Interviewer: What surface does the binder cover?

Designer: A patch on a DUF7739 domain-containing protein from Streptomyces, where helices lie beside an exposed strand. The binder is a nanobody. All structures and binding outcomes here come from computation, and none is a measurement.

Interviewer: The target sequence is: MGWTISHGTPTGAPTTRSYNWIGTVAENLANALTSRDWALLRPVFNRGSGDPFDISPDGARTTAALLRQAAESGLMTPETAKDARLLADAADRAATVGHLWQWS

The starting nanobody is: QVQLVESGGGLVQVGGSLRLSCVVSGSVSNILWMGWYRQAPGKRREMVADISVNNLEIYAGSVKGRFTISRDNAKKTSYLQMNNVKPEDTGVYYCRLEASGEYWGQGTQVTVSS

This is the structural model for those sequences.
């Protein structure tokens, strides 16, 4: 079971990520960010349910910035830092086209 | 003491619009999220929309494109603009604040009728 992450355009292919993959990234983010910055991301990454949700284009840009900050910190494993940058790229694509960043 | 005071609930026709407001009164520090949750009879309380202090907006998929959350920092107020309402939007809407603690309003009833 996992998330389908997209920005709803024909040019943006959806990406499927397992709950375990997202959970591993989330654990590393929590360790790499300040408690305040993690609290600003936690509702995206640690929701406790599989209910679909959307993030505004500006929110996706903000999320990408925090993901890159964590990836640049030196406090994530190299693989989870790479994974965080992949998610940041997806969030930035949604923001750039002005579409909702969709998790379903 | 921190209180969340909700307003704007009531009866609205299908396809109509309604605007909910939530004002934070009292002293609170370190506001992180202001949000709206709803609960219909026999259902779990669910997130409808959430907005962070840095304007990250999250919406339930069920309200996609119909609801907009916003906030006014000077007034310590969040707003939920509900457009094109549907019968399934009927329920009690609760304001939530995450800061140094978690706070909830008492809820305001929204009823969508034909």
């Amino acid at each position: 079971m996992g998330w389908t992450i997209s920005h709803g355009t024909p040019t943006g292919a959806p990406t499927t990520r397992s709950y375990n993959w997202i959970g591993t990234v989330a654990e590393n983010l929590a360790n790499a960010l300040t408690s305040r910055d993690w609290a600003l991301l936690r509702p995206v990454f640690n929701r406790g349910s599989g209910d679909p949700f959307d993030i505004s284009p500006d929110g996706a840009r903000t999320t990408a910035a925090l993901l890159r900050q964590a990836a640049e910190s030196g406090l994530m494993t190299p693989e989870t830092a790479k994974d965080a940058r992949l998610l940041a790229d997806a969030a930035d694509r949604a923001a750039t086209v002005g579409h909702l960043w969709q998790w379903s | 003491q921190v209180q969340l005071v909700e307003s704007g609930g009531g009866l609205v026709q299908v396809g109509g619009s309604l605007r909910l407001s939530c004002v934070v009164s009292g002293s609170v520090s370190n506001i992180l999220w202001m949000g709206w949750y709803r609960q219909a009879p026999g259902k779990r309380r669910e997130m409808v929309a959430d907005i962070s202090v840095n304007n990250l907006e999250i919406y339930a998929g069920s309200v996609k494109g119909r609801f907009t959350i916003s906030r006014d920092n000077a007034k310590k107020t969040s707003y939920l603009q509900m457009n094109n309402v549907k019968p399934e939007d009927t329920g009690v809407y609760y304001c939530r604040l995450e800061a140094s603690g978690e706070y909830w309003g008492q809820g305001t009833q929204v009823t969508v009728s034909s």

Numbering runs sequentially along each chain. How do they meet?

Designer: In CDR1, Leu32 rests against target Arg36 and Leu40, while Trp33 contacts target Leu40 and Pro43 and hydrogen-bonds to the backbone of Ala39. In CDR2, Leu56 touches target Gly59, and Ile58 meets target Pro43 and Phe53. Binder Glu57, Tyr59 and Gly61 pair backbone to backbone with target Ser56, Asp54 and Pro52. Framework Lys64 touches target Leu100, and CDR3's Glu98 forms a salt bridge with target Arg42. Each candidate carries substitutions in the parent, the best nanobody so far.

Interviewer: Assess whether E57Q damages predicted binding.

Designer: It doesn't; binding is about level. Gln57 keeps the backbone hydrogen bond and packing with target Ser56, so the charge seems dispensable. The parent stays.

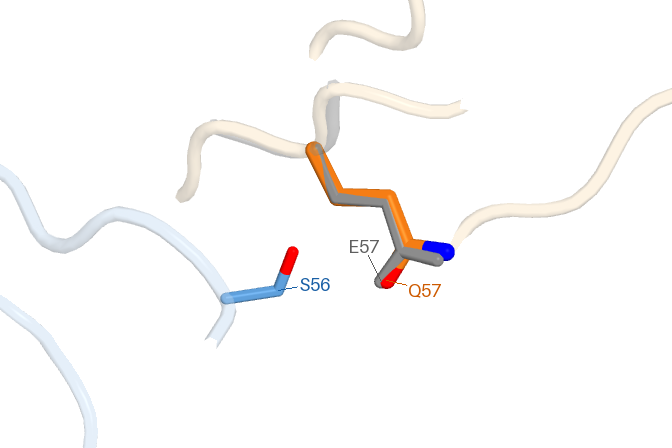
E57Q beside target Ser56, with the old side chain gray, the new one orange and target residues blue. Only one of the repeated predictions is pictured each time, with dashes for its possible hydrogen bonds; the discussion ignores those that don't recur across predictions.

Interviewer: Good or bad for modelled binding: L32N?

Designer: Very bad. Asn32 hydrogen-bonds to target Arg36 but gives up leucine's packing against Arg36 and Leu40. A polar bond, which competes with water, is probably poor compensation for that hydrophobic contact.

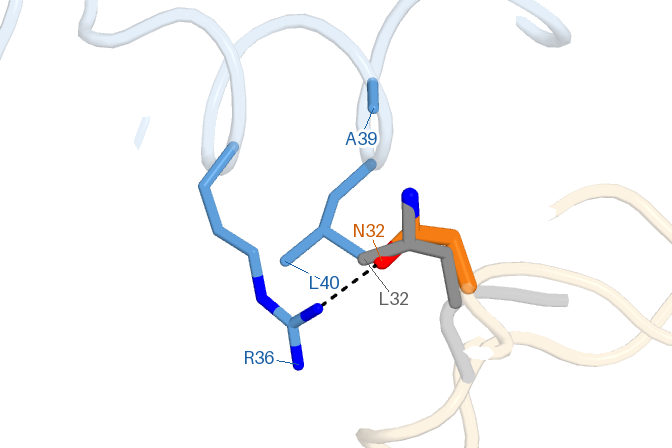
L32N with target Arg36, Ala39 and Leu40.

Interviewer: Briefly: L32I, N54I and E57R, and predicted binding?

Designer: They impair it. Ile32 keeps target Leu40 but trades Arg36 for Ala39. Ile54 settles against target Leu40 and Thr62, which asparagine only grazed, and Arg57 retains the backbone pairing with target Ser56. These contacts don't explain the loss or identify a culprit.

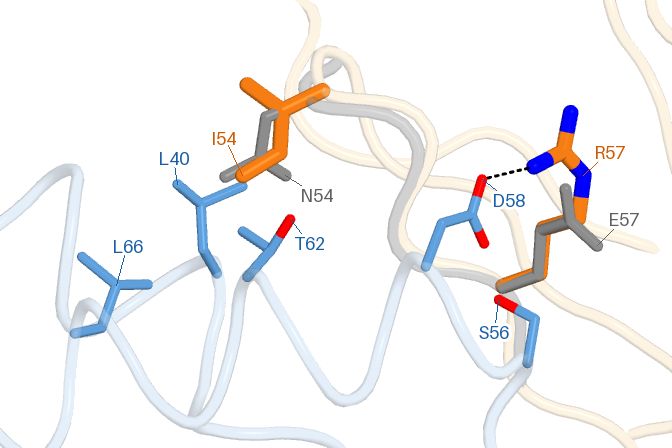
E57R and N54I with target Leu40, Ser56, Asp58, Thr62 and Leu66.

Interviewer: Do N30Q, V53D and E98D together damage predicted binding?

Designer: They don't; it is about stable. Binder position 30 has no lasting target contact either way. Asp53 forms a salt bridge with target Arg36, which valine only brushed, and Asp98 preserves the one with target Arg42. An exposed charge pair may be worth little in water. We keep the starting design.

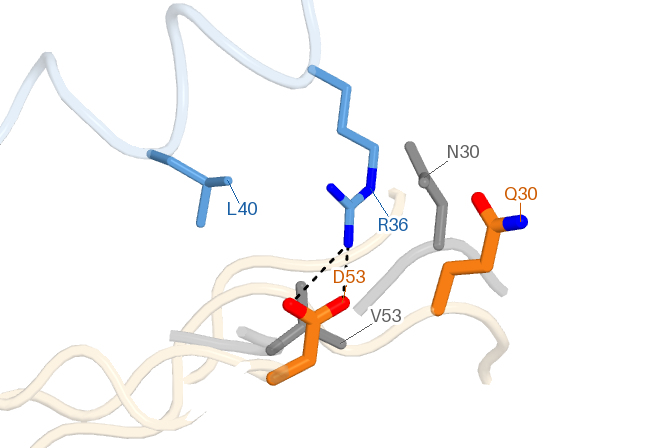
V53D and N30Q with target Arg36 and Leu40.

Interviewer: Good or bad in the predictions: S52D, N54Q and I58L?

Designer: Very bad. No reliable binding arrangement emerges, so there are no new contacts to read. In the parent, Ser52 and Asn54 skim target Leu40, and Ile58 lies against target Pro43 and Phe53. A charge near that leucine or a reshaped side chain at 58 could be responsible.

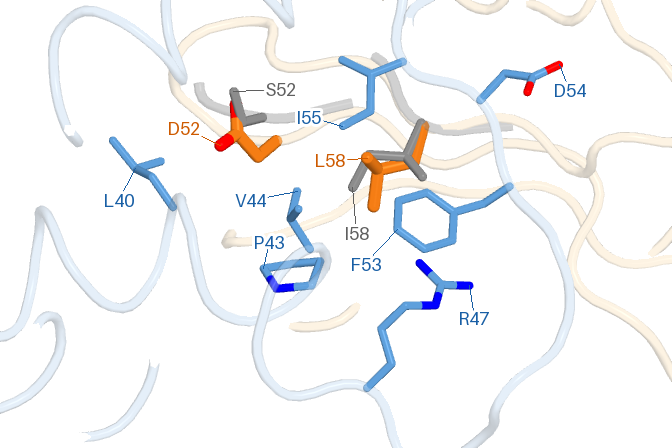
I58L and S52D with target residues including Leu40, Pro43 and Phe53.

Interviewer: Briefly: L32V and computed binding?

Designer: Impairs it. Val32 touches target Ala39 and Leu40 but lacks leucine's contact with Arg36. Being hydrophobic is evidently not enough, and leucine's longer reach probably fits this helix better.

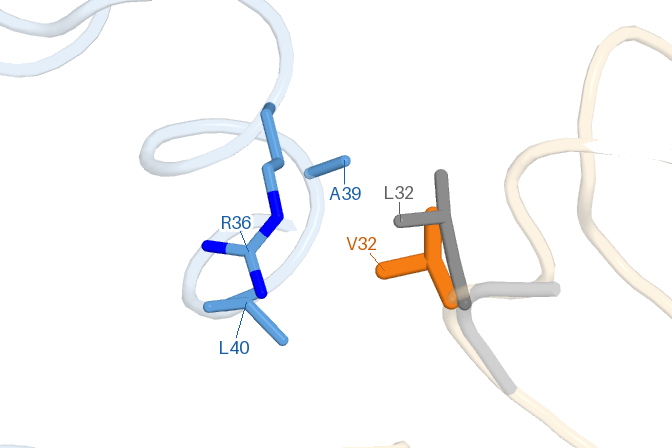
L32V with target Arg36, Ala39 and Leu40.

Interviewer: Assess whether S52T, I58N and Y59I damage predicted binding.

Designer: They do, severely, and the binder's placement becomes uncertain. Asn58 puts a polar group where isoleucine met target Pro43 and Phe53. Thr52 adds a branch near target Leu40, and Ile59 replaces a residue paired with target Asp54. I suspect Asn58, but it isn't isolated.

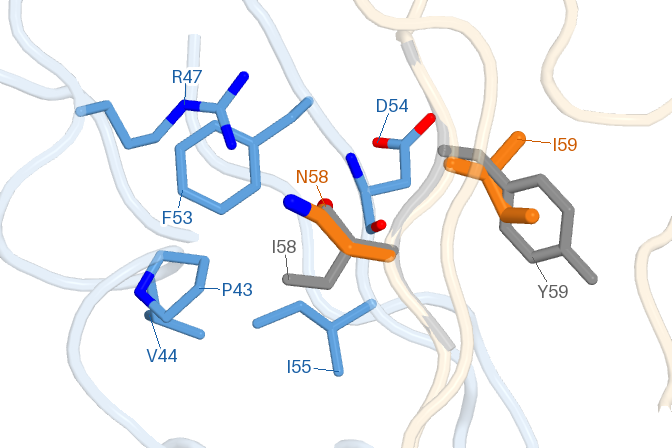
I58N and Y59I laid onto the parent's pose, with target residues including Pro43, Phe53 and Asp54.

Interviewer: Good or bad for modelled binding: Y59H?

Designer: Neither, really. Like tyrosine, His59 bonds to target Asp54 backbone to backbone, which needs no particular ring. The starting design remains the parent.

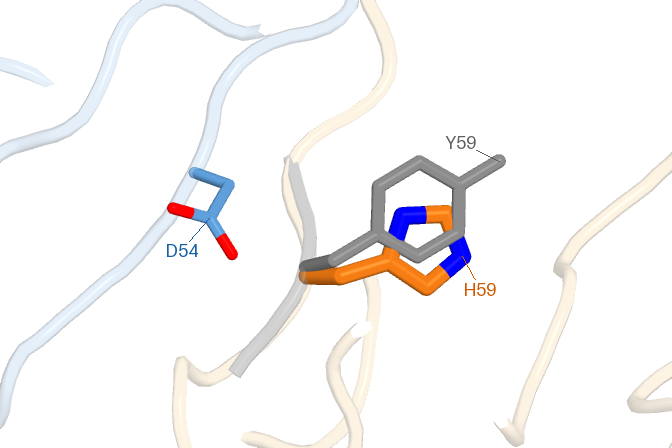
Y59H beside target Asp54.

Interviewer: Briefly: L56F with E98W, and predicted binding?

Designer: They improve it. Leu56 touched only target Gly59, whereas Phe56 also reaches Val44, Ile55 and Thr62. Trp98 loses the salt bridge and merely grazes target Ala39 and Arg42. Binder Leu32 also picks up target Ala39. A ring filling a largely hydrophobic hollow is the likeliest explanation, though the substitutions aren't separated. Both enter the new parent.

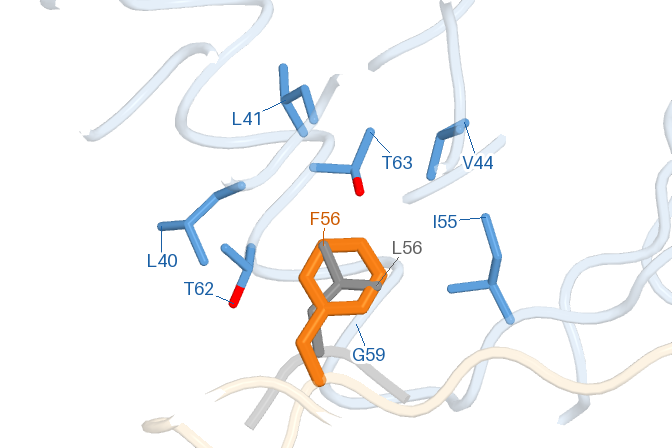
L56F with target residues including Val44, Ile55, Gly59 and Thr62.

Interviewer: Do D50E, F56Q and Y59Q damage predicted binding?

Designer: They do; it suffers. Gln56 keeps target Gly59 and Thr62 but loses Val44 and Ile55, and binder Leu32 slips from target Ala39 and Leu40 toward Arg36. Position 50 still only brushes target Pro43, and Gln59 keeps its backbone bond. The lost hydrophobic packing is the plausible cause.

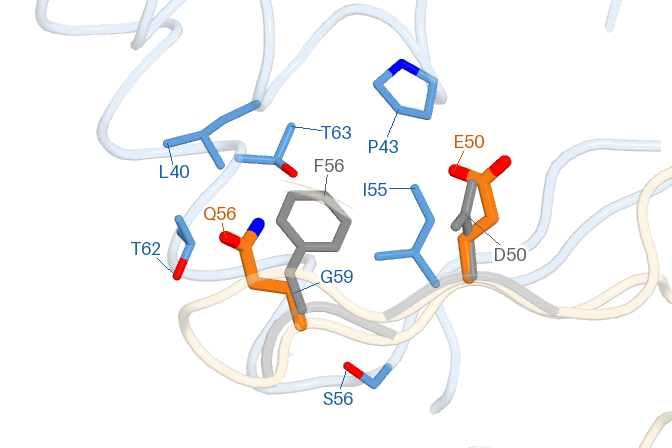
F56Q and D50E with target residues including Pro43, Ile55, Gly59 and Thr62.

Interviewer: Good or bad for computed binding: L32Q with F56Q?

Designer: Very bad. Gln32 leaves target Ala39 and Leu40 to lean on Arg36 and bond to its backbone. Gln56 hydrogen-bonds to target Thr63 but loses Val44 and Ile55. Again, new polar bonds don't seem to replace hydrophobic contact.

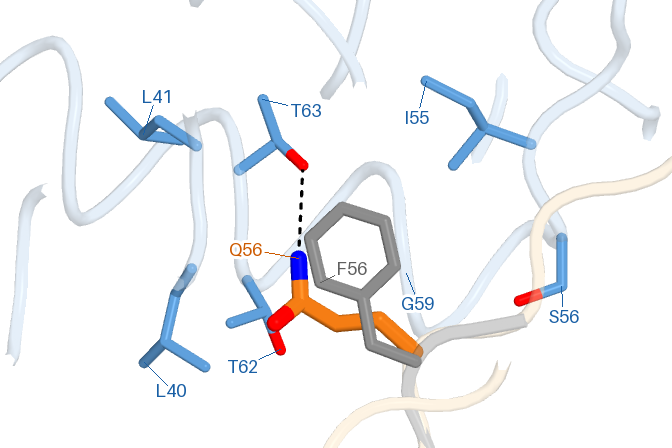
F56Q with target residues including Ile55, Gly59, Thr62 and Thr63.

Interviewer: Briefly: F56Y, E57G and I58V, and predicted binding?

Designer: They impair it greatly. Tyr56 keeps the ring's contacts, adds target Leu41 and hydrogen-bonds to target Thr63. Gly57 retains its backbone bonds, while Val58 holds target Phe53 but loses Pro43. That gap, glycine's flexibility or the cost of burying a hydroxyl could each contribute, but the contacts alone hardly explain so large a drop.

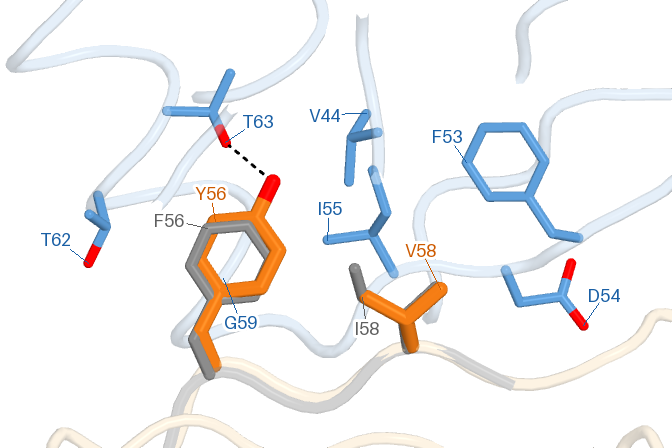
F56Y and I58V with target residues including Val44, Phe53, Ile55 and Thr63.

Interviewer: Assess whether Y59F damages modelled binding.

Designer: It doesn't; binding improves. Removing the hydroxyl leaves the backbone bond to target Asp54 unchanged, so the contact at this position doesn't account for the gain. Phe59 joins Phe56 and Trp98 in the parent.

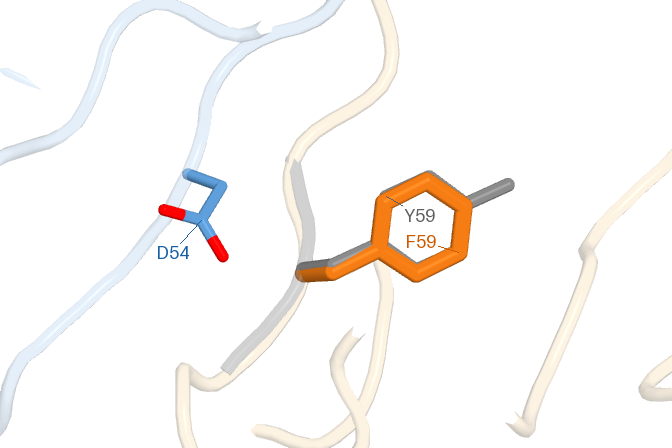
Y59F beside target Asp54.

Interviewer: Good or bad for predicted binding: L32E with F56H?

Designer: Very bad. Glu32 keeps target Ala39 but loses Leu40. In this parent, Phe56 reaches target Leu40, Leu41, Val44 and Ile55. His56 loses them all, lying against target Asp58, Gly59 and Thr62 and hydrogen-bonding to that threonine. Both side chains are probably too polar for their surroundings.

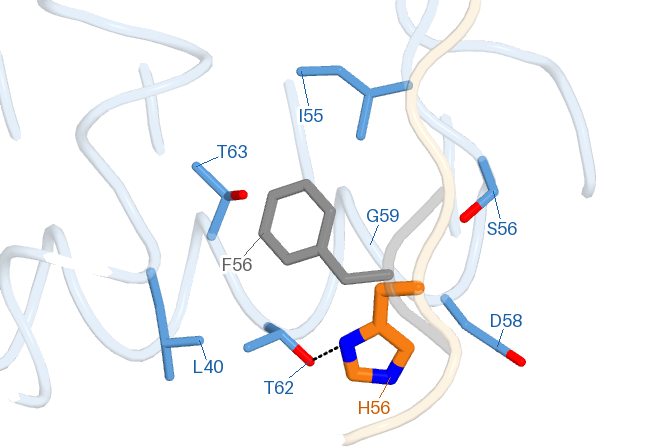
F56H with target residues including Leu40, Ile55, Asp58, Gly59 and Thr62.

Interviewer: Briefly: F56Q alone, and computed binding?

Designer: Impairs it. Gln56 retains only target Gly59 and Thr62, and binder Leu32 again slides off target Ala39 and Leu40 toward Arg36. This isolates position 56, and suggests its ring also helps seat CDR1. Phe56 stays.

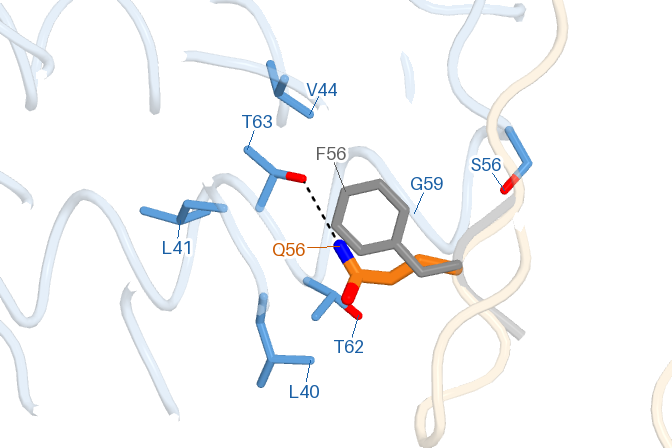
F56Q with target residues including Leu40, Leu41, Val44, Gly59 and Thr62.

Interviewer: Do S52A, N54D and F59Y damage predicted binding?

Designer: They don't; it improves. Ala52 skims target Leu40, as serine did. Binder position 54 shifts its faint contact from target Leu40 and Thr62 to Asp58, and the restored Tyr59 keeps the backbone pairing. Neighboring binder Asn55 now touches target Asp58 and makes a backbone hydrogen bond to target Ser56. The loop may sit better, though no single substitution can take credit. All three carry forward.

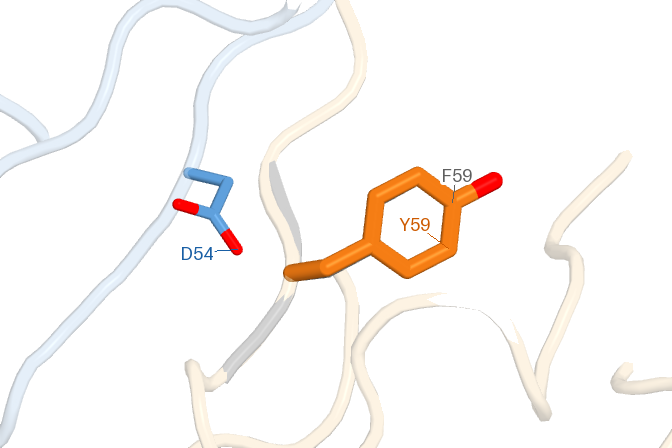
F59Y beside target Asp54.

Interviewer: Good or bad for modelled binding: A52Y with D54N?

Designer: Very bad, and no dependable pose is found. Ala52 lay close to target Leu40, and binder Asp54 grazed target Asp58. Earlier parents accommodated Asn54, so crowding by the bulky tyrosine is the likelier cause. The parent stays.

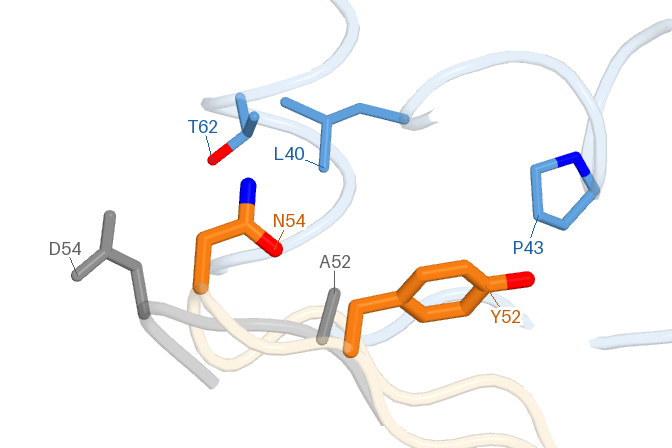
A52Y and D54N with target Leu40, Pro43 and Thr62.

Interviewer: Which design comes out best overall?

Designer: The one carrying S52A, N54D, L56F and E98W. It is predicted to bind far better than the start, with a confidently modelled interface, although framework Glu46 sits near the like-charged target Asp51.

Its sequence is: QVQLVESGGGLVQVGGSLRLSCVVSGSVSNILWMGWYRQAPGKRREMVADIAVDNFEIYAGSVKGRFTISRDNAKKTSYLQMNNVKPEDTGVYYCRLWASGEYWGQGTQVTVSS

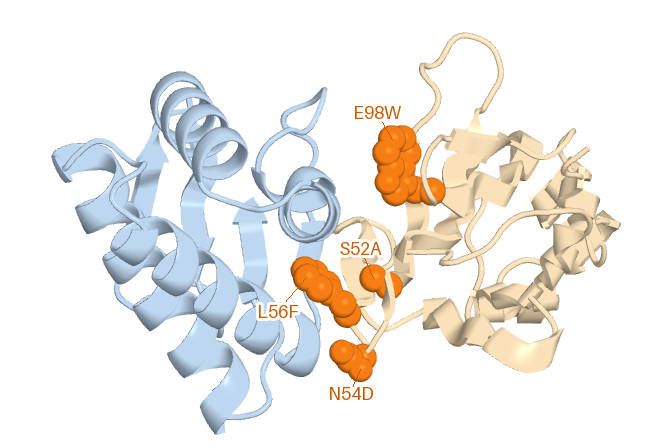
The final complex, with the target pale blue, the binder pale orange and side chains that differ from the start as orange spheres.

Interviewer: What does this target want from a binder?

Designer: The predictions favor hydrophobic packing alongside a paired backbone. On the binder, that means leucine at 32 against target Ala39 and Leu40, and phenylalanine at 56 among target Val44, Ile55, Gly59 and Thr62. Ile58 spans target Pro43 and Phe53, and every candidate replacing it fares far worse, though always with other substitutions. Trp33 contacts the helix from start to finish but is never varied.

Binder positions 57, 59 and 61 hold the target's strand and adjoining loops through the backbone. Glutamine is tolerated at 57, and tyrosine, phenylalanine or histidine at 59. Position 52 seems to need a small residue, alanine or serine, and the best design does without a salt bridge at 98.

Above all, the predictions argue against polar side chains at 32 and 56, even ones that add a hydrogen bond. They also disfavor shortening Leu32 and, less certainly, enlarging position 52.